The target was the putative ABC transporter solute-binding protein YclQ domain protein from Neisseria.

Target sequence: MHLKDSAKERIDALAQIFGKQAEADKLKAEINASFEAAKAAALGKGLVILVNGGKMSAFGTGSHLGGWLHQDIGVPVADSSIKEKGNHGQPVTFEYIKKTNPDWLFVLDRSAAIGEEGKAAKDVLDNPLVAETTAWKKGQVVYLPPETYLAASGAQELLNASKQVTEAFNAAK

Starting minibinder sequence: MKRKRRYVVIVKDPRGRRHVFVYDEKGNLLAAFFDPPFEALIKDIKLIAKEEDIEIYEEEVEQ

Co-folded model of the target and the binder:
């Protein structure tokens, strides 16, 4: 799954419609540079989690959001057995997260993204089982912007998320 | 001084799906996006086209 390529295709189409090739070229270059920076900074295995109320789902490489992190940026999967069932991921438990023991948790908060009330993802994950993971012990938990869930291939959203993970990776070194 | 405007019309159908149409200043249809990745498309339009060069309208289809 290559959200980067989908974003570039949309950017090209819009450049033609609006006559803005220079702006489009600049935006594509920024996206490429941000992904290369994230790829160069990446270290350790990651697990992408969507929190929805008190429930959790994990994304594998075949999803849009797992593909962005694992395929486009190249963060190794913490669990290669995940089978995707669309944009809601595969249901998981706190025990699963502990057993998987990722080096990094990448977290999406569905309630925040769609404006619904609910327990914040950080409060849900503040749990004794999650606390046993390498990710939690080292503070290697990245709470992605909620817009990443809704506008995953949007140009600015890709830039923001890629810069955030790059900064997190570099801060851990 | 006079800018050519593009008109971006968002149409929400009775099923809640959103469609996006782009017109030139003379009313000619330049593009149609049916039930697109809406948030990504609209945000990218604003980044590429610059807000001062477009007008965005929202319409609902009622019956």
């Amino acid at each position: 799954m290559h959200l980067k390529d989908s974003a570039k295709e949309r950017i090209d189409a819009l450049a033609q419609i609006f006559g803005k090739q220079a702006e489009a070229d600049k935006l594509k270059a920024e996206i490429n540079a941000s992904f290369e920076a994230a790829k160069a900074a990446a270290l350790g295995k990651g697990l992408v989690i969507l929190v929805n109320g008190g429930k959790m789902s994990a994304f594998g490489t075949g999803s849009h959001l797992g593909g962005w992190l694992h395929q486009d940026i190249g963060v190794p999967v913490a669990d290669s057995s995940i089978k995707e069932k669309g944009n809601h991921g595969q249901p998981v438990t706190f025990e699963y997260i502990k057993k998987t023991n990722p080096d990094w948790l990448f977290v999406l908060d569905r309630s925040a993204a769609i404006g619904e009330e609910g327990k914040a993802a950080k409060d849900v994950l503040d749990n004794p089982l999650v606390a046993e993971t390498t990710a939690w012990k080292k503070g290697q938990v990245v709470y992605l912007p909620p817009e990443t869930y809704l506008a995953a291939s949007g140009a600015q959203e890709l830039l923001n998320a890629s810069k955030q993970v790059t900064e997190a990776f570099n801060a851990a070194k | 001084m006079k800018r050519k405007r593009r008109y971006v019309v968002i149409v929400k159908d009775p099923r809640g799906r959103r469609h996006v149409f782009v017109y030139d200043e003379k009313g000619n249809l330049l593009a149609a996006f049916f039930d697109p990745p809406f948030e990504a498309l609209i945000k990218d339009i604003k980044l590429i086209a610059k807000e001062e060069d477009i007008e965005i309208y929202e319409e609902e289809v009622e019956q």

All structures and binding outcomes described here were predicted by computation, and none was measured experimentally.

## Ala49 to Glu

The starting design served as the first template, the best design so far against which a mutant was judged. Its Ala49, a helix residue resting against target Phe18, was mutated to Glu. The mutation was predicted to be damaging. Glu49 kept that contact and formed a salt bridge with target Lys20, but binder Asp53 lost its own bridge to that lysine and binder Ile54 left Phe18. The new pairing therefore seemed to displace existing interactions.

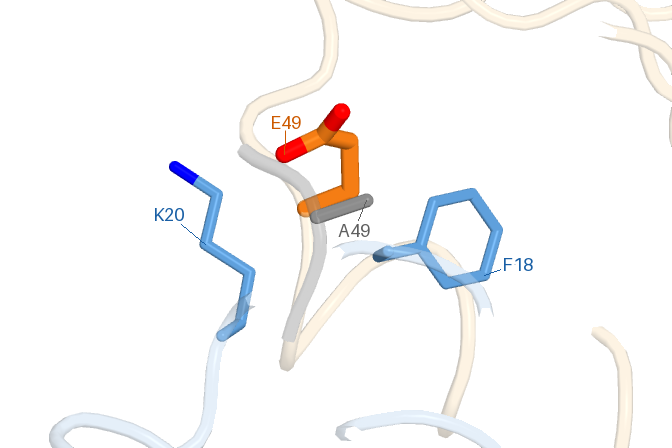
Ala49 to Glu beside target Phe18 and Lys20, with the old side chain gray, the new one orange and target residues blue. Dashes in these pictures mark polar contacts in a single prediction; the text counts only contacts that most of the models share.

## Lys43 to Arg

Lys43, on the binder helix, formed a salt bridge with target Glu157. Its mutation to Arg was predicted to be advantageous, and the mutant became the template. Arg43 made the same bridge, so the contacts did not explain the gain, although the broader guanidinium group may have met the carboxylate more favorably.

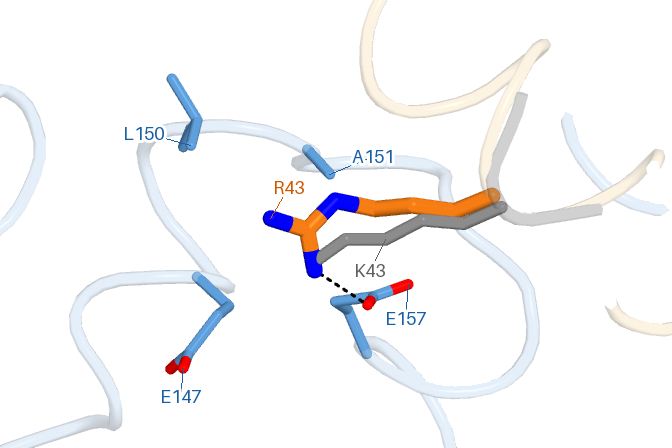
Lys43 to Arg, with target Glu147, Leu150, Ala151 and Glu157.

## Arg43 to Gln

Binder Arg43, paired with target Glu157, was next mutated to Gln. This was predicted to be damaging. The shorter, neutral side chain only grazed target Ala151 and Glu157, suggesting that the position needed a positive charge within reach of the acid.

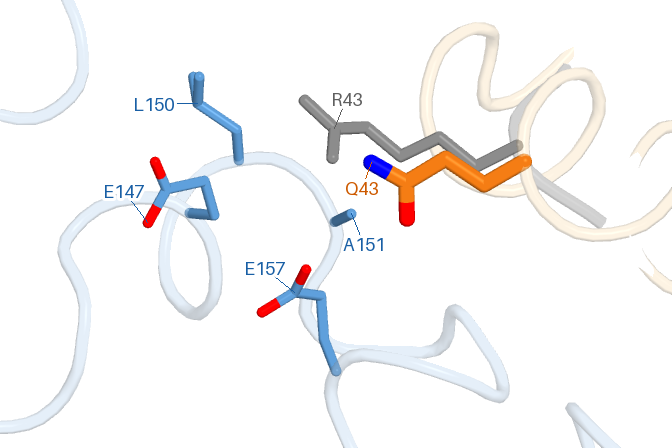
Arg43 to Gln, with target Glu147, Leu150, Ala151 and Glu157.

## Glu39 to Asp and Ala40 to Asp

In the binder helix, Glu39 lay against target Leu150 and Ala151, while Ala40 lightly brushed target Arg10, Ala151, Ser153 and Gly154. Mutating both to Asp was predicted to be damaging. Asp39 kept its partners, and Asp40 packed more closely, hydrogen bonding to the target backbone from Ala152 to Gly154 and to the Ser153 side chain. Burying a carboxylate may have cost more than these bonds returned, but neither mutation was tested alone.

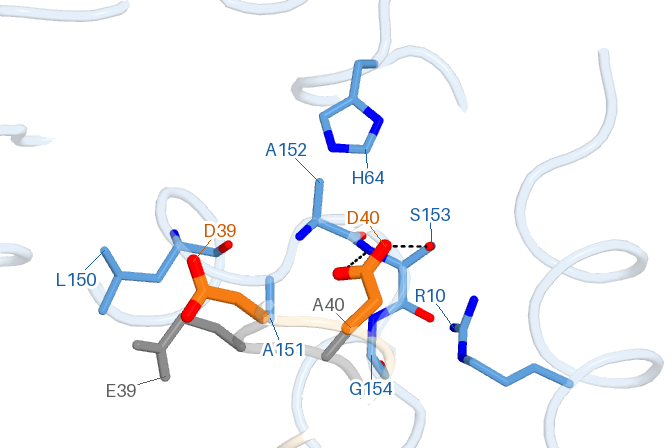
Glu39 to Asp and Ala40 to Asp, with target Arg10, His64 and Leu150 through Gly154.

## Ile45 to Ala and Ile48 to Val

This mutant shortened two residues of the binder helix: Ile45, which touched target Leu14 and Phe18, to Ala, and Ile48, which touched target Ile11, Leu14, Lys20 and Leu27, to Val. The pair was predicted to be damaging. Ala45 no longer reached Phe18, and Val48 lost Ile11 and Leu27. Poorer filling of this hydrophobic surface was the likely cause, though each mutation's share was unknown.

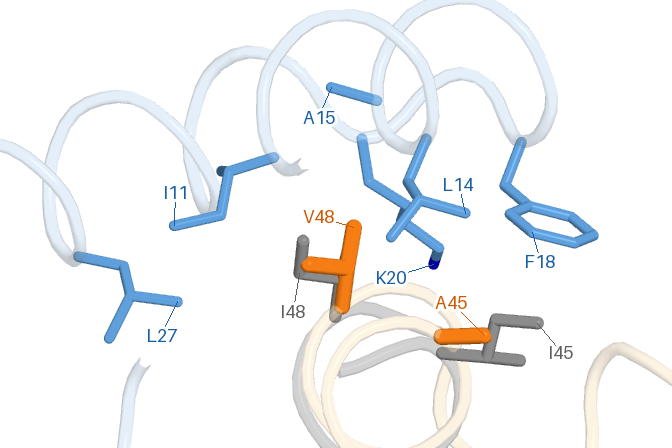
Ile45 to Ala and Ile48 to Val, with target Ile11, Leu14, Phe18, Lys20 and Leu27.

## Lys4 to Arg

Lys4, in a binder loop, had no persistent contact with the target. Arg was predicted to be tolerated there, with no real gain, and the template was retained. Arg4 also found no stable partner, consistent with a conservative change outside the interface.

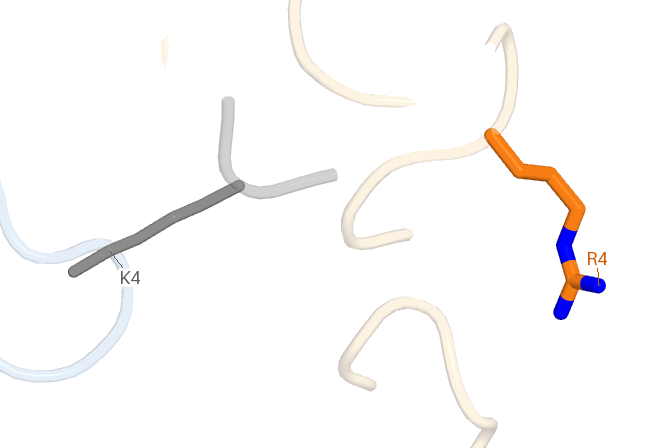
Lys4 to Arg, with the old binder overlaid on the new pose and no target residue near enough to draw.

## Asp53 to Glu

Asp53, on the binder's fourth strand, formed a salt bridge with target Lys20 and was lengthened to Glu. The mutation was predicted to be tolerated but neutral, and was not kept. The bridge survived, probably because either acid could reach the flexible lysine. Elsewhere, binder Arg6 gained a hydrogen bond to the backbone of target Phe18, while binder Ile54 lost contact with that residue.

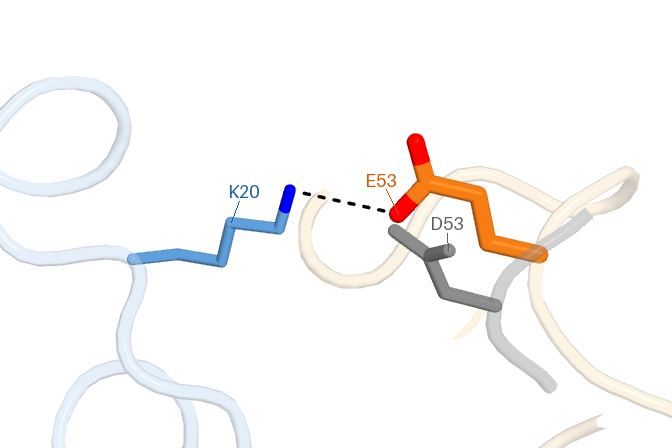
Asp53 to Glu, with target Lys20.

## Asp44 to Gly

Asp44 of the binder helix lay against target Arg10 in a salt bridge and hydrogen bonded to the backbone of target Ala155, while sitting near the like charge of target Glu157. Its mutation to Gly was predicted to be damaging. Gly44 merely skimmed target Leu14, and other binder residues lost contacts with target Ile17 and Leu27. Losing the polar anchor apparently outweighed any relief of repulsion, and glycine may also have loosened the helix.

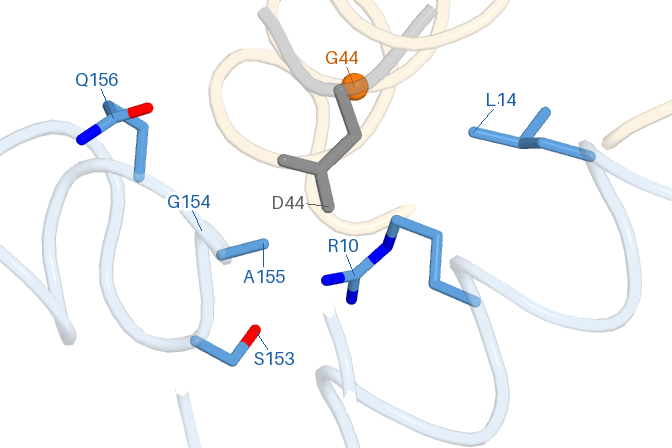
Asp44 to Gly, with target Arg10, Leu14 and Ser153 through Gln156.

## Arg43 to Lys and Leu47 to Met

Binder Arg43, the partner of target Glu157, was returned to Lys, and binder Leu47, which met target Leu27 and Gln156 a helical turn away, became Met. The combination was predicted to be severely damaging. Both new residues kept those partners, leaving the size of the loss unexplained. The reversion undid an earlier gain, and the more flexible methionine may have added a penalty of its own.

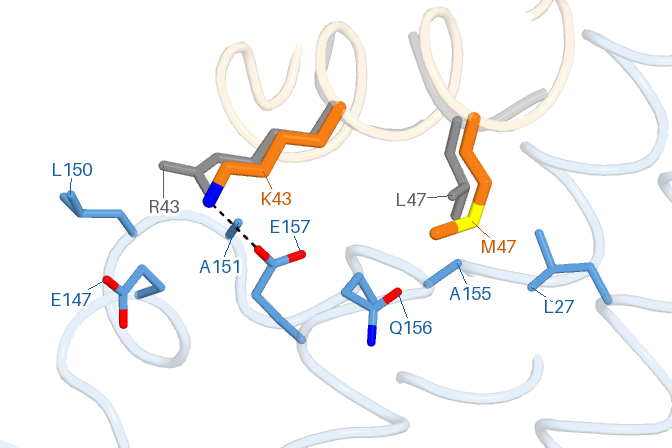
Arg43 to Lys and Leu47 to Met, with target residues including Leu27, Gln156 and Glu157.

## Arg6 to Phe

On the binder's first strand, Arg6 hydrogen bonded to the backbone of target Ile17 and leaned on target Phe18. Replacing it with Phe was predicted to be advantageous, and this mutant became the template. Phe6 gave up the hydrogen bond but stayed against Phe18, while binder Ile54 lost its contact there. An aromatic ring probably suited this nonpolar patch better than a charged group did.

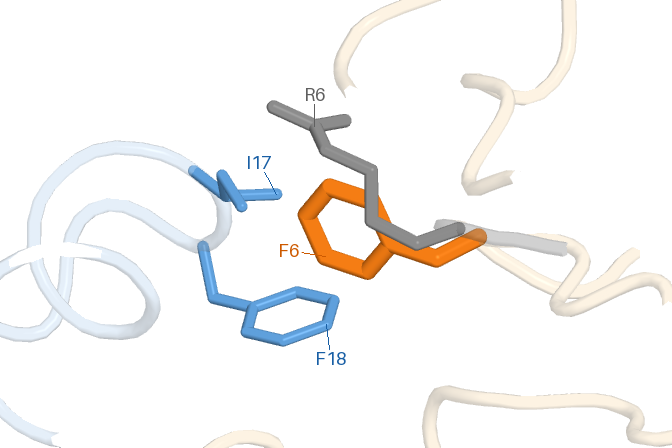
Arg6 to Phe, with target Ile17 and Phe18.

## Pro37 to Ser and Glu39 to Gln

Pro37, a binder loop residue in marginal contact with target Arg10, was mutated to Ser, and binder Glu39, against target Leu150 and Ala151, to Gln. Together they were predicted to be tolerated, without benefit, so the template stood. Ser37 made no lasting contact and Gln39 packed as before, suggesting that the charge at position 39 mattered little.

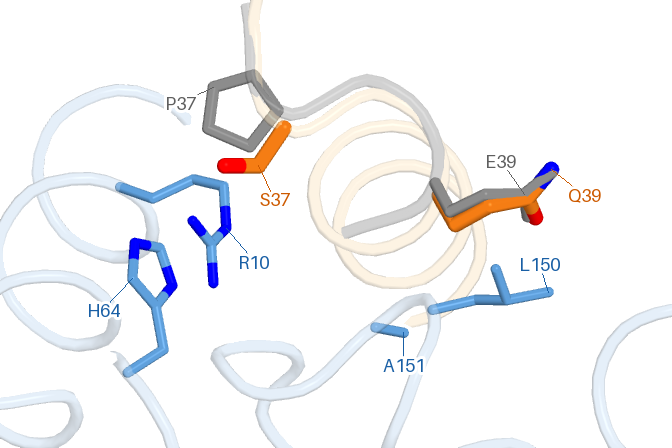
Pro37 to Ser and Glu39 to Gln, with target Arg10, His64, Leu150 and Ala151.

## Ala31 to Gly and Glu52 to Tyr

Ala31, which touched target Ile17 from the binder's third strand, became Gly, and Glu52, a binder loop residue with no regular target partner, became Tyr. The pair was predicted to be advantageous, and both entered the template. Gly31 scarcely reached Ile17, but Tyr52 settled against target Phe18 and Lys20 and hydrogen bonded to the Phe18 backbone. Binder Phe33 also gained contact with target Ala13 and Leu14, and binder Glu51 formed a salt bridge with Lys20. The tyrosine may have extended the interface while glycine let the sheet approach, but their effects were not separated.

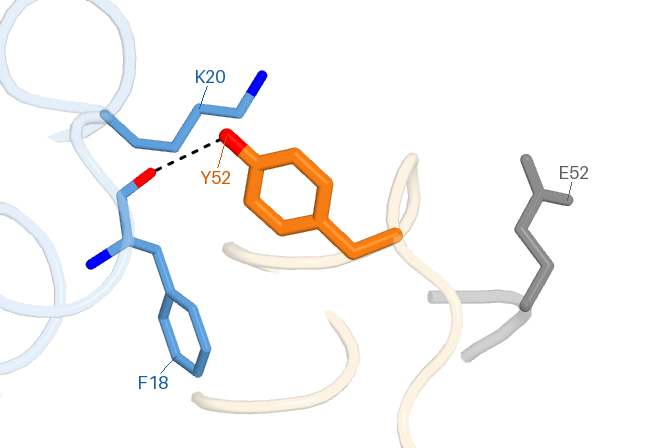
Glu52 to Tyr, with target Phe18 and Lys20 and the old binder overlaid on the new pose.

## Asp44 to Leu

Binder Asp44, which engaged target Arg10, Gly154 and the Ala155 backbone, was mutated to Leu. The change was predicted to be severely damaging, and the binder could no longer be placed reliably on the target. Although similar in shape to aspartate, leucine offered neither a charge nor a side-chain hydrogen bond acceptor, which probably accounted for the loss.

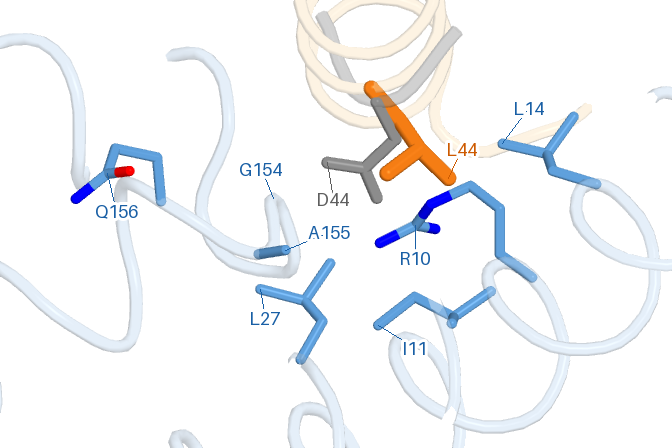
Asp44 to Leu overlaid on the template's pose, with target residues including Arg10, Gly154 and Ala155.

## Leu41 to Glu and Ile45 to Lys

On the binder helix, Leu41 contacted target Arg10 and Leu14, and Ile45 contacted target Leu14 and Phe18. Mutating them to Glu and Lys, respectively, was predicted to be highly damaging. No dependable binding arrangement emerged. Placing charges against the hydrophobic face of the target helix was a plausible cause, though neither mutation could be blamed individually.

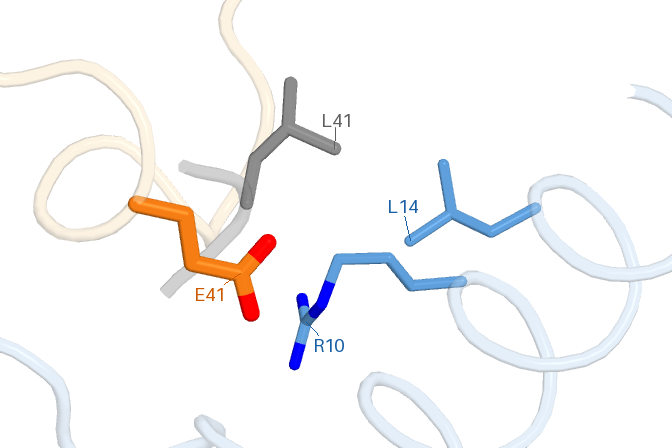
Leu41 to Glu overlaid on the template's pose, with target Arg10 and Leu14.

## Ala49 to Val

Binder Ala49, still against target Phe18, was mutated to Val. This substitution was predicted to be damaging. Val49 kept the contact, but binder Tyr52 lost its hydrogen bond, binder Glu51 its salt bridge, and binder Leu30 its contact with target Ile17. As with Glu at this position, a larger side chain seemed to disturb the surrounding interactions.

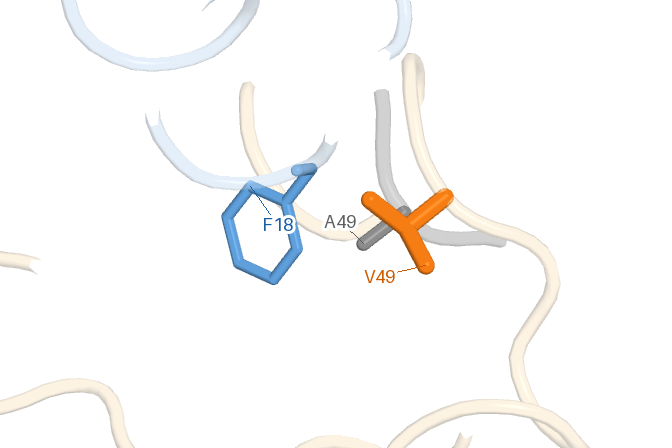
Ala49 to Val, with target Phe18.

## Asp44 to Tyr

Tyr was then substituted for binder Asp44, the partner of target Arg10 and the Ala155 backbone. The effect was predicted to be severely damaging, and the modelled placement of the binder was uncertain. Taken with Gly and Leu, this suggested that the site needed a compact carboxylate and accepted an empty space more readily than uncharged bulk.

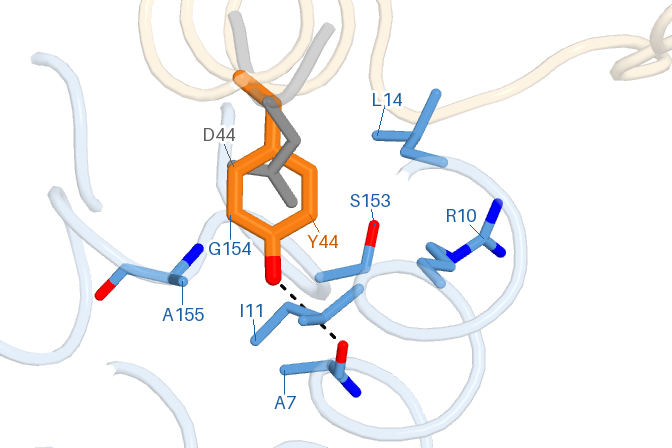
Asp44 to Tyr, with target residues including Arg10, Ile11, Leu14 and Ala155.

## Ile45 to Trp

Binder Ile45, which spanned target Leu14 and Phe18, was enlarged to Trp. The mutation was predicted to be damaging. Trp45 retained Leu14 but lost Phe18, as Ala45 had, and new packing between binder Asp44 and target Ala155 did not compensate. Shape therefore appeared to matter here as well as hydrophobicity.

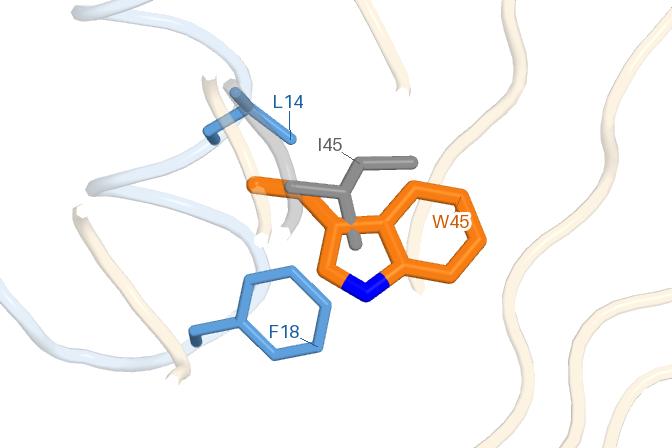
Ile45 to Trp, with target Leu14 and Phe18.

## The final design and the target's preferences

The best design carried Arg6 to Phe, Ala31 to Gly, Lys43 to Arg and Glu52 to Tyr. It was predicted to bind far better than the starting design, and its interface was modelled with confidence.

Final sequence: MKRKRFYVVIVKDPRGRRHVFVYDEKGNLLGAFFDPPFEALIRDIKLIAKEYDIEIYEEEVEQ

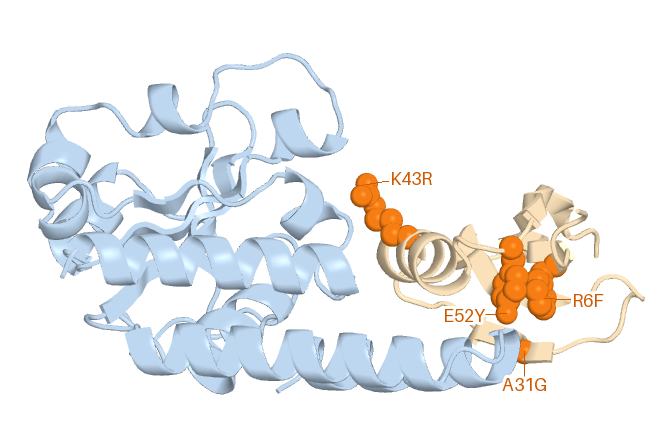
The final complex, with the target pale blue, the binder pale orange and side chains that differ from the start as orange spheres.

The predictions favored a closely fitted hydrophobic surface over target Ile11, Leu14, Ile17, Phe18 and Leu27. The binder helix supplied medium-sized aliphatic side chains at Leu41, Ile45, Leu47 and Ile48 and a small one at Ala49, while its sheet added Val22, Leu30, Phe33 and Ile54. Aromatic residues were favored around target Phe18, at binder position 6 and, in combination with Gly31, at position 52. Among the binder's polar residues, the predictions favored Asp44 against target Arg10 and the Ala155 backbone, and Arg43 over Lys or Gln opposite target Glu157.

They disfavored every tested replacement of binder Asp44, especially the bulky ones, as well as larger residues at position 49 and Trp at 45. Paired mutations that shrank or charged the helix's hydrophobic face, placed Asp at 39 and 40, or combined Lys43 with Met47 were also disfavored. Additional polar contacts alone did not ensure better predicted binding, and the favored designs all preserved both the helix's hydrophobic fit and the Asp44 anchor.